Mutating a nanobody against a PLAT repeat-containing protein

The starting design is a 126-residue nanobody bound, in the model, to a PLAT repeat-containing protein from Thiorhodococcus drewsii, or possibly one domain of it. All structures and binding changes here are computed predictions rather than observations.

Target: MRLSPQQEINPSPFPLNVSQVQVPNGKYVKTGANVWSEYDASGKPTYKFRETNRDAWSVYLNDPSRNVQLQLDLHRKWVSYGEDGGPKRDLYRITSAKG

Starting nanobody: QVQLQESGGGLVQAGGSLRLSCAASERTSRLGIMGWFRQGPGKEREFAAAILTGNDNTYYADSVKGRFTISRDNDKNTVYLQMNSLKPDDTAVYYCAAIRGGGTVPADDQRFYDYWGQGTQVTVSS

Folding the sequences together gives this model.
Amino acid sequence: MRLSPQQEINPSPFPLNVSQVQVPNGKYVKTGANVWSEYDASGKPTYKFRETNRDAWSVYLNDPSRNVQLQLDLHRKWVSYGEDGGPKRDLYRITSAKG
Amino acid sequence: QVQLQESGGGLVQAGGSLRLSCAASERTSRLGIMGWFRQGPGKEREFAAAILTGNDNTYYADSVKGRFTISRDNDKNTVYLQMNSLKPDDTAVYYCAAIRGGGTVPADDQRFYDYWGQGTQVTVSS
Repeated sequence: MRLSPQQEINPSPFPLNVSQVQVPNGKYVKTGANVWSEYDASGKPTYKFRETNRDAWSVYLNDPSRNVQLQLDLHRKWVSYGEDGGPKRDLYRITSAKG
Repeated sequence: QVQLQESGGGLVQAGGSLRLSCAASERTSRLGIMGWFRQGPGKEREFAAAILTGNDNTYYADSVKGRFTISRDNDKNTVYLQMNSLKPDDTAVYYCAAIRGGGTVPADDQRFYDYWGQGTQVTVSS
């Protein structure tokens, strides 16, 4: 199946421009300059994160109240979770993303 | 790794109240989601209540809404379940449980809870 010509020139959001990331039971939404909010499946806000960096593959988030790190890896399509700056493990598949 | 210890169970007459406590080996603000499940005689373990420790959003099973209140105390590493207007059907072993991950898992689904206490018995007599 072939995409329309317009869709072929409008690529999916890249990590540098992404503002929303969907996972099976919730989403992550950029709600401020360096602020991301996590929402559950019913649309209820759960946790907030500070964006610490982003690159061509990922957005990096920290919740300092728990010293928790997330990586929204749009290349691998995983949200990865780590604590205390330690190793991350894959937590949720990324099902879509938008700028 | 995370240790959870329940207390506060006991025998109480219908209409009475009990307060359960769950002491965690870490600050409750760090644990993501904490919850209470219960298993009555001859029944499967079922969800009662949960709290997201980042913003204190709470979730309740329909069977306990309006009667049970979950809360936490950051300074004591403790989560509480205040149980009011108790009925004989509330008789169960009550388990404290926790998830360290994010808050996008269903809080009422025991399959996502990684850490469990040993349980405390609540018996409600008529």

Numbering runs sequentially along each chain, without an antibody scheme, and mutations are always in the binder. All three of its CDR loops meet the target. R30 in CDR1 forms salt bridges with target E83 and D84, while CDR2 lies along target K44 to Y47. In CDR3, R100 also pairs with target E83, and T104 nestles among target V23, G26, Y28, E38 and Y92, mostly strand residues. This design is the first running best.

Problem: What does T53->R/T104->L, in CDR2 and CDR3, do?

Solution: Predicted affinity rises, and both mutations enter the running best. R53 rests against target Y47, giving up threonine's hydrogen bonds to it. L104 contacts target G26, Y28, E38, D40 and Y92, and hydrogen-bonds to Y92 through the backbone. Leucine plausibly suits the two tyrosine rings, but the pose also shifts, and neither mutation can be credited alone.

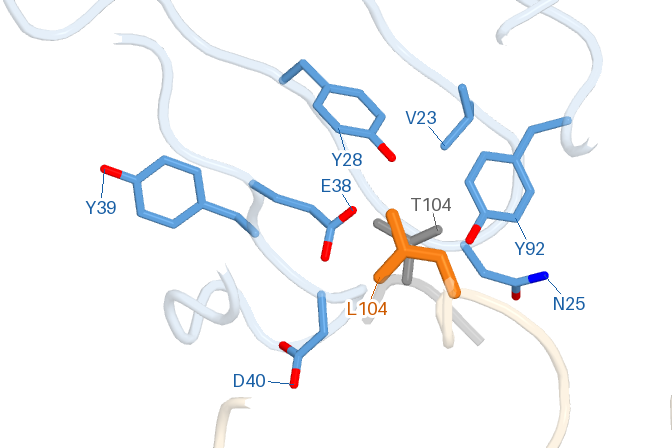
T104->L near target Y28, E38 and Y92, with the old side chain gray, the new one orange and target residues blue. In every panel, a dashed line is a polar contact in that particular model; the description keeps to bonds found in a majority of the models.

Problem: How does N57->L/P106->K, in CDR2 and CDR3, compare?

Solution: It is inferior by the score. N57 only grazed target D40 and K44, as P106 did target N25, and the mutant cannot be placed reliably. Losing a polar group or proline's stiffness could be responsible.

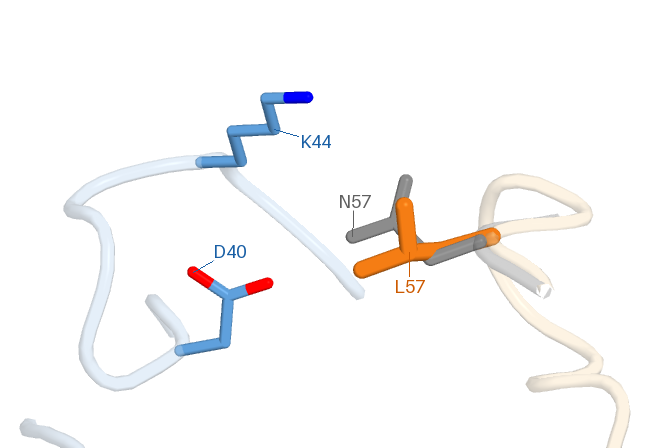
N57->L laid onto the earlier pose, beside target D40 and K44.

Problem: What follows from R30->Y/G101->V, in CDR1 and CDR3?

Solution: Predicted affinity falls. V101 gains contact with target Y81 and L91 and a backbone hydrogen bond to target R66. However, neutral Y30 loses the salt bridges to target E83 and D84, and binder R100 loses its own to E83. The lost charge pairs probably outweigh the added packing.

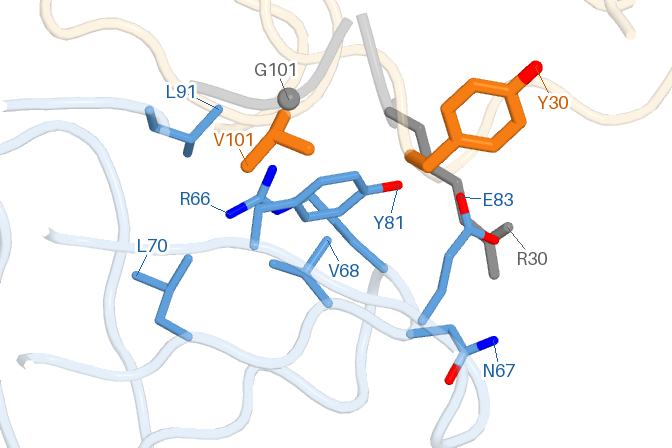
R30->Y/G101->V with target R66, Y81, E83 and L91.

Problem: What about G54->R in CDR2?

Solution: The mutant scores below the running best. G54 lay lightly against target T46 and Y47, and with arginine the pose is uncertain. The turn may need glycine's small size or backbone freedom.

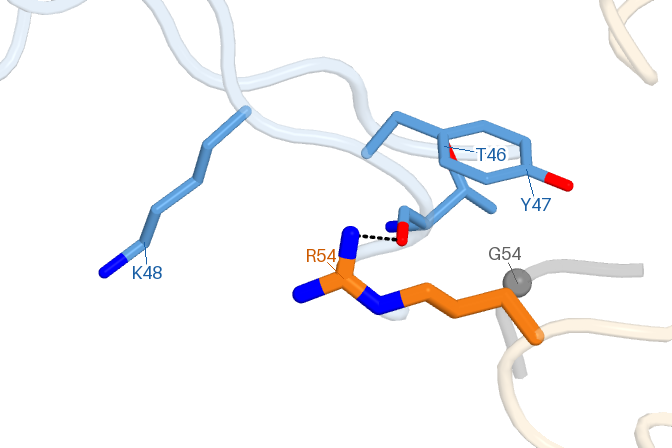
G54->R near target T46, Y47 and K48.

Problem: How does R30->Y/G102->S, in CDR1 and CDR3, fare?

Solution: Predicted affinity falls sharply, and no dependable pose emerges. G102 only skimmed target Y81, L91 and Y92, whereas R30 held target E83 and D84. Removing that charge is a plausible cause, though serine may contribute.

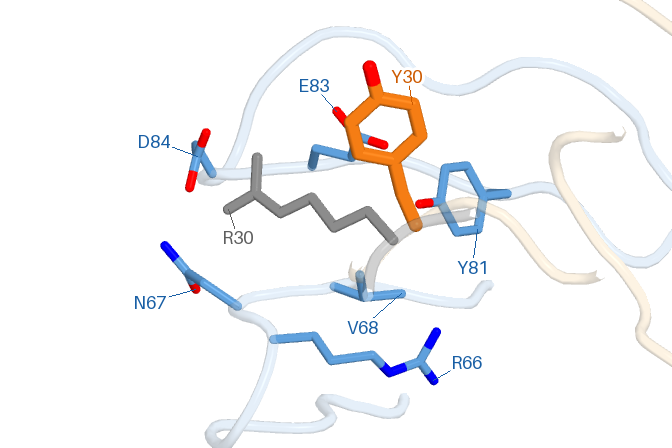
R30->Y laid onto the earlier pose, near target R66, E83 and D84.

Problem: What is the effect of G103->H in CDR3?

Solution: The score is about level, so glycine stays. H103 keeps the backbone hydrogen bond to target Y92, adds a hydrogen bond to target E38 and leans on target T46 and Y47. Binder L104 loses contact with target G26, which may offset these gains.

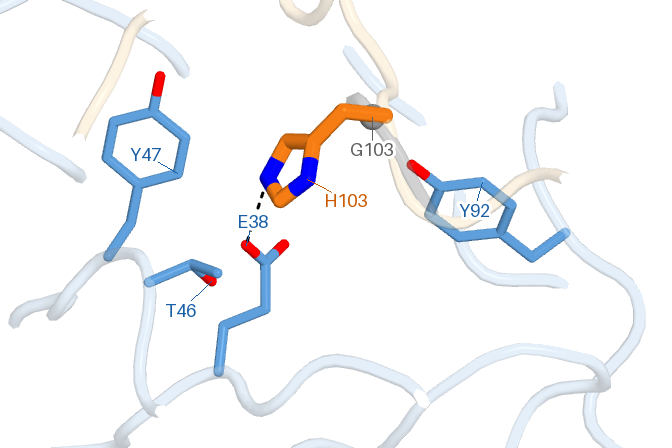
G103->H among target E38, T46, Y47 and Y92.

Problem: Where does P106->M/D114->N, both in CDR3, leave the design?

Solution: It comes out inferior, with an unresolved pose. P106 brushed target N25 and D114 had no lasting target contact, so contacts explain little. Both mutants that replace P106 decline, hinting that it shapes the loop, but neither isolates it.

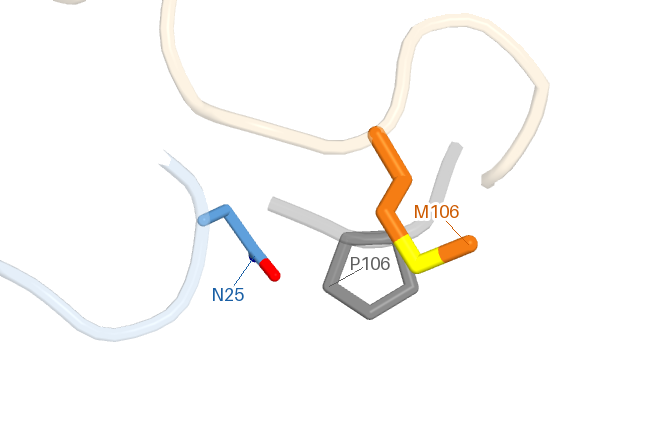
P106->M beside target N25.

Problem: What happens with L104->F in CDR3?

Solution: Predicted affinity drops steeply. Leucine fitted among target G26, Y28, E38, D40 and Y92, but phenylalanine yields no trustworthy pose. A rigid ring may be too bulky or the wrong shape for this space.

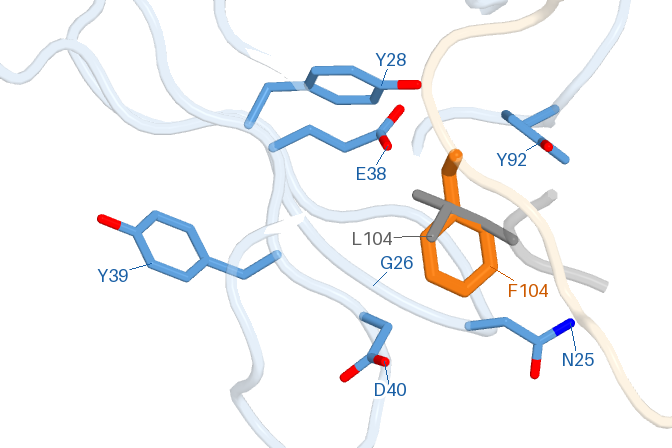
L104->F with target Y28, E38, D40 and Y92.

Problem: And L104->S at the same position?

Solution: This is far inferior by the score, and again the binder has no settled placement. Small, polar serine probably cannot replace leucine's packing between target Y28 and Y92. The site appears to need filling as well as a suitable shape.

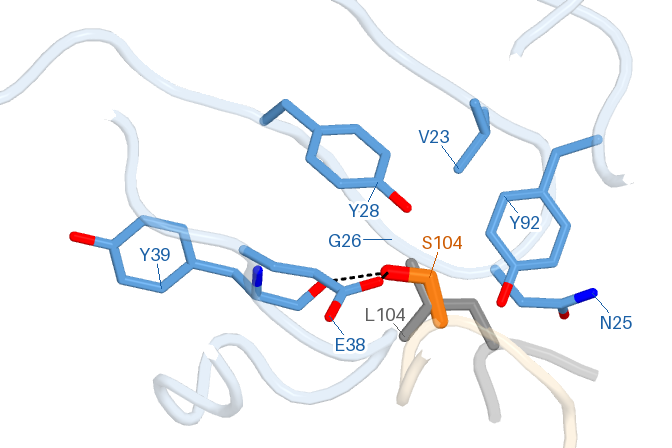
L104->S with target Y28, E38 and Y92.

Problem: What comes of G54->Y/L104->F, in CDR2 and CDR3?

Solution: A large fall in predicted affinity results. Rings replace the glycine beside target T46 and Y47 and the leucine beside target Y92, leaving the pose in doubt. L104->F alone already costs heavily, so little is learned about Y54.

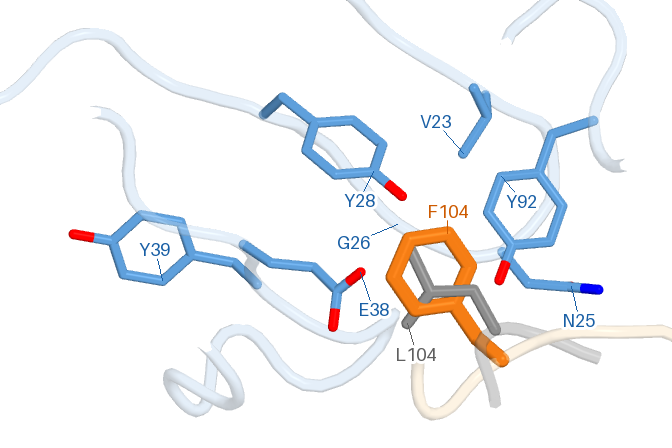
L104->F near target G26, Y28 and Y92.

Problem: How does G102->S in CDR3 do by itself?

Solution: Predicted affinity falls. S102 gains a hydrogen bond to target Y92, but binder G103 loses its backbone bond to that residue, and binder R100 loses its bond to target R89. Glycine may permit a backbone shape that supports both. The fall is smaller than with R30->Y/G102->S, suggesting that Y30 added its own cost there.

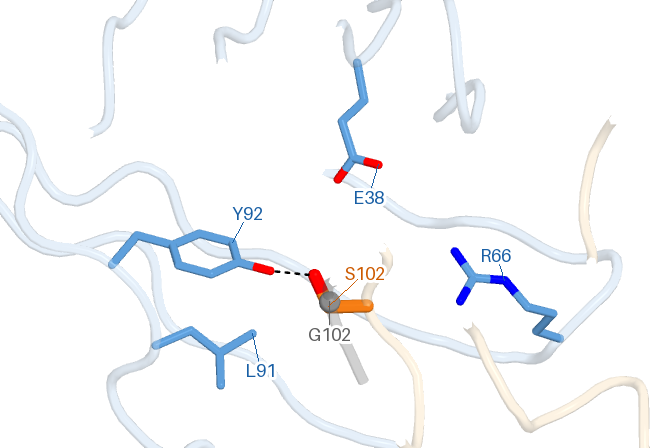
G102->S near target E38, L91 and Y92.

Problem: What does G101->N/G102->F do to CDR3?

Solution: By the score, it is inferior. N101 hydrogen-bonds to target Y81, and F102 lies against target Y81 and L91, where the glycines made only glancing contact. Yet the same backbone bonds to target R89 and Y92 vanish, and they may matter more than the new contacts.

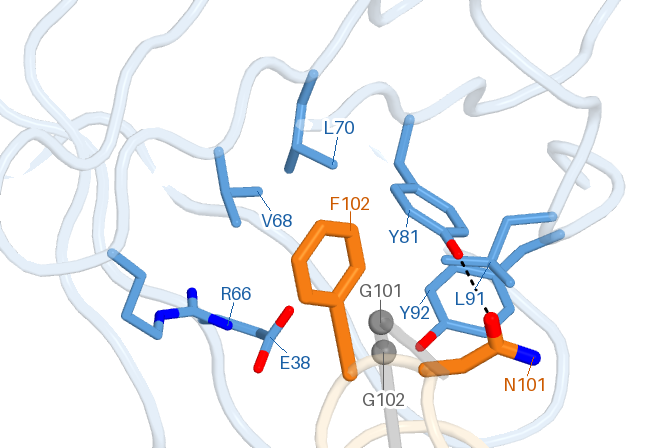
G101->N/G102->F with target Y81, L91 and Y92.

Problem: How does R53->Y/L104->F, in CDR2 and CDR3, turn out?

Solution: Predicted affinity falls a long way. R53 rested on target Y47, but the mutant's pose is too uncertain to show whether tyrosine does likewise. Replacing L104 beside target Y28 and Y92 could account for the whole decline.

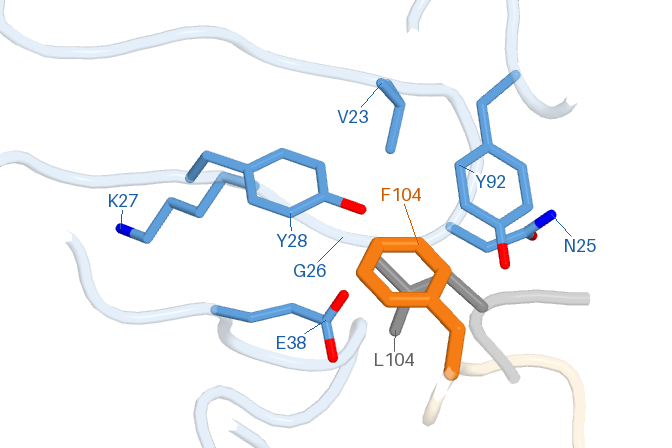
L104->F among target V23, Y28, E38 and Y92.

Problem: What changes with V105->A in CDR3?

Solution: Predicted affinity is essentially unchanged, and valine is retained. Either side chain just grazes target N25 and Y92, so valine's extra carbons seem to contribute little.

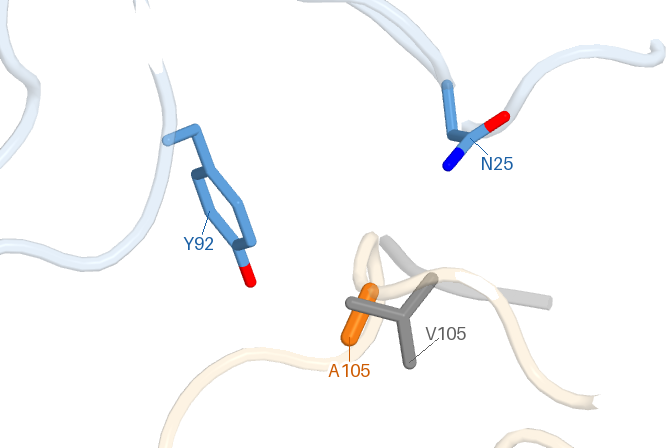
V105->A beside target N25 and Y92.

Problem: What is the result of R100->L/L104->Y in CDR3?

Solution: The mutant is much inferior and lacks a credible pose. Leucine cannot reproduce R100's salt bridge to target E83, and tyrosine brings another ring to the site beside target Y92. Either could be costly.

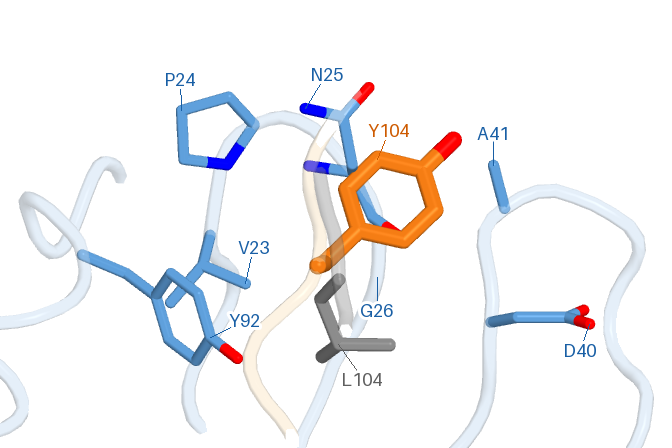
L104->Y laid onto the earlier pose, near target G26, D40 and Y92.

Problem: How does R30->E/R100->Q, in CDR1 and CDR3, perform?

Solution: Predicted affinity declines. The binder adopts a different pose, in which neither new residue keeps a stable target contact. Both arginines had paired with target E83. Glutamine is neutral, and glutamate would be expected to repel that acidic patch.

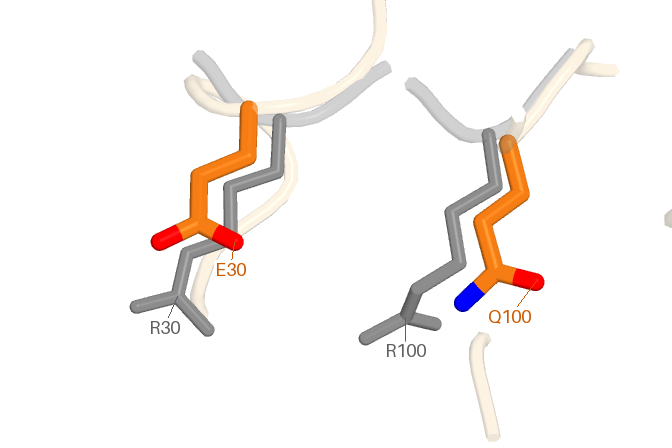
R30->E/R100->Q with the old binder laid onto the new pose, and no target residue close enough to draw.

Problem: What does S29->R in CDR1 bring?

Solution: Predicted affinity rises greatly, and this mutant becomes the running best. Like serine, R29 merely brushes target Y47 and R66, so its own contacts do not explain the gain. Elsewhere, binder R30 now meets target V68, binder L52 meets target D40, and binder N55 adds a backbone hydrogen bond to target K44. The effect may be an indirect reseating of the loops.

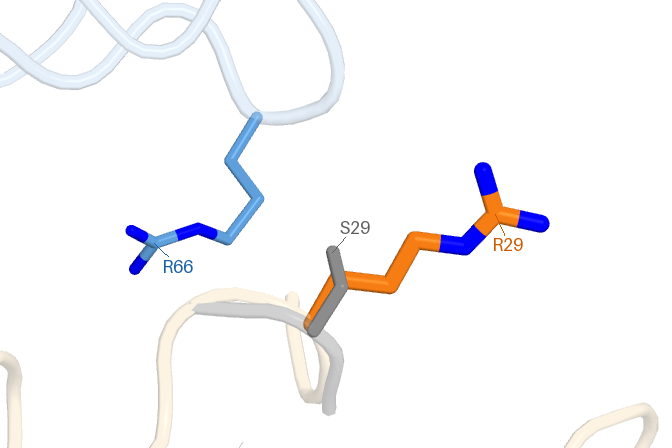
S29->R near target R66.

Problem: What about G101->K in CDR3, on this new running best?

Solution: It is far inferior by the score. K101 lies along target Y81 and L91 but brings its positive charge close to target R89, a likely repulsion. Binder R30 also loses target V68, and binder L52 and N55 lose contacts with target D40.

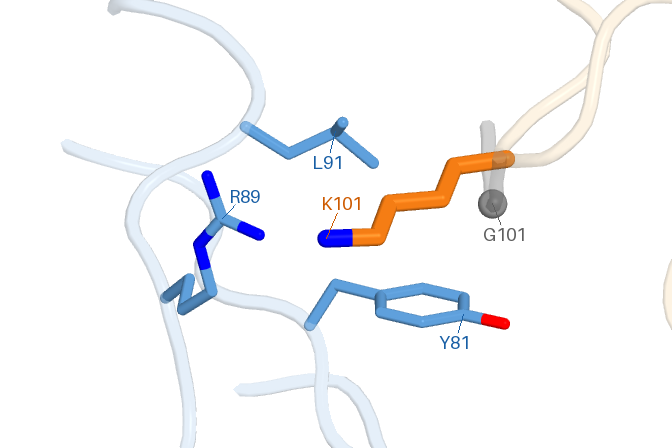
G101->K with target Y81, R89 and L91.

The best design overall carries S29->R/T53->R/T104->L. It is far superior to the start by the score, with a moderately confident predicted interface.

Final nanobody: QVQLQESGGGLVQAGGSLRLSCAASERTRRLGIMGWFRQGPGKEREFAAAILRGNDNTYYADSVKGRFTISRDNDKNTVYLQMNSLKPDDTAVYYCAAIRGGGLVPADDQRFYDYWGQGTQVTVSS

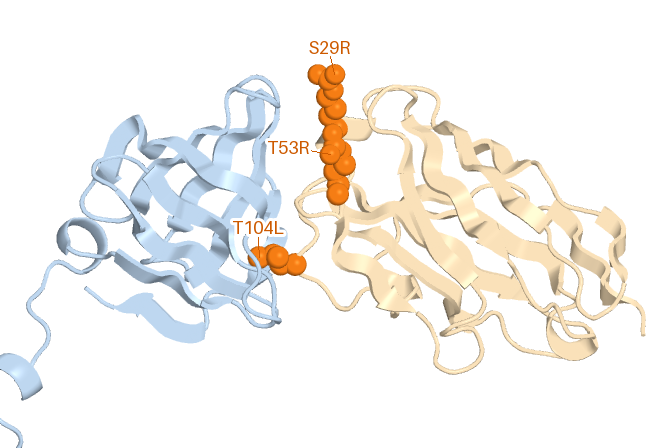
The final complex, with the target pale blue, the binder pale orange and side chains that differ from the start as orange spheres.

For this target, the predictions favor arginines at binder positions 30 and 100, facing the acidic patch of target E83 and D84. They favor a medium aliphatic side chain, leucine, at 104 between target Y28 and Y92, and glycines at 101 and 102, which appear to preserve the neighboring backbone bonds to target R89 and Y92. In CDR2, binder L52 and the polar N55 and N57 engage target D40, with N55 also holding target K44 to T46. Arginine at 29 is strongly favored, for unclear reasons, while binder 103 tolerates histidine and 105 alanine.

The predictions disfavor phenylalanine or serine at binder 104, arginine at 54, lysine at 101 near target R89, and, less certainly, replacing P106. They also argue against adding side-chain contacts at the expense of existing salt bridges and backbone hydrogen bonds.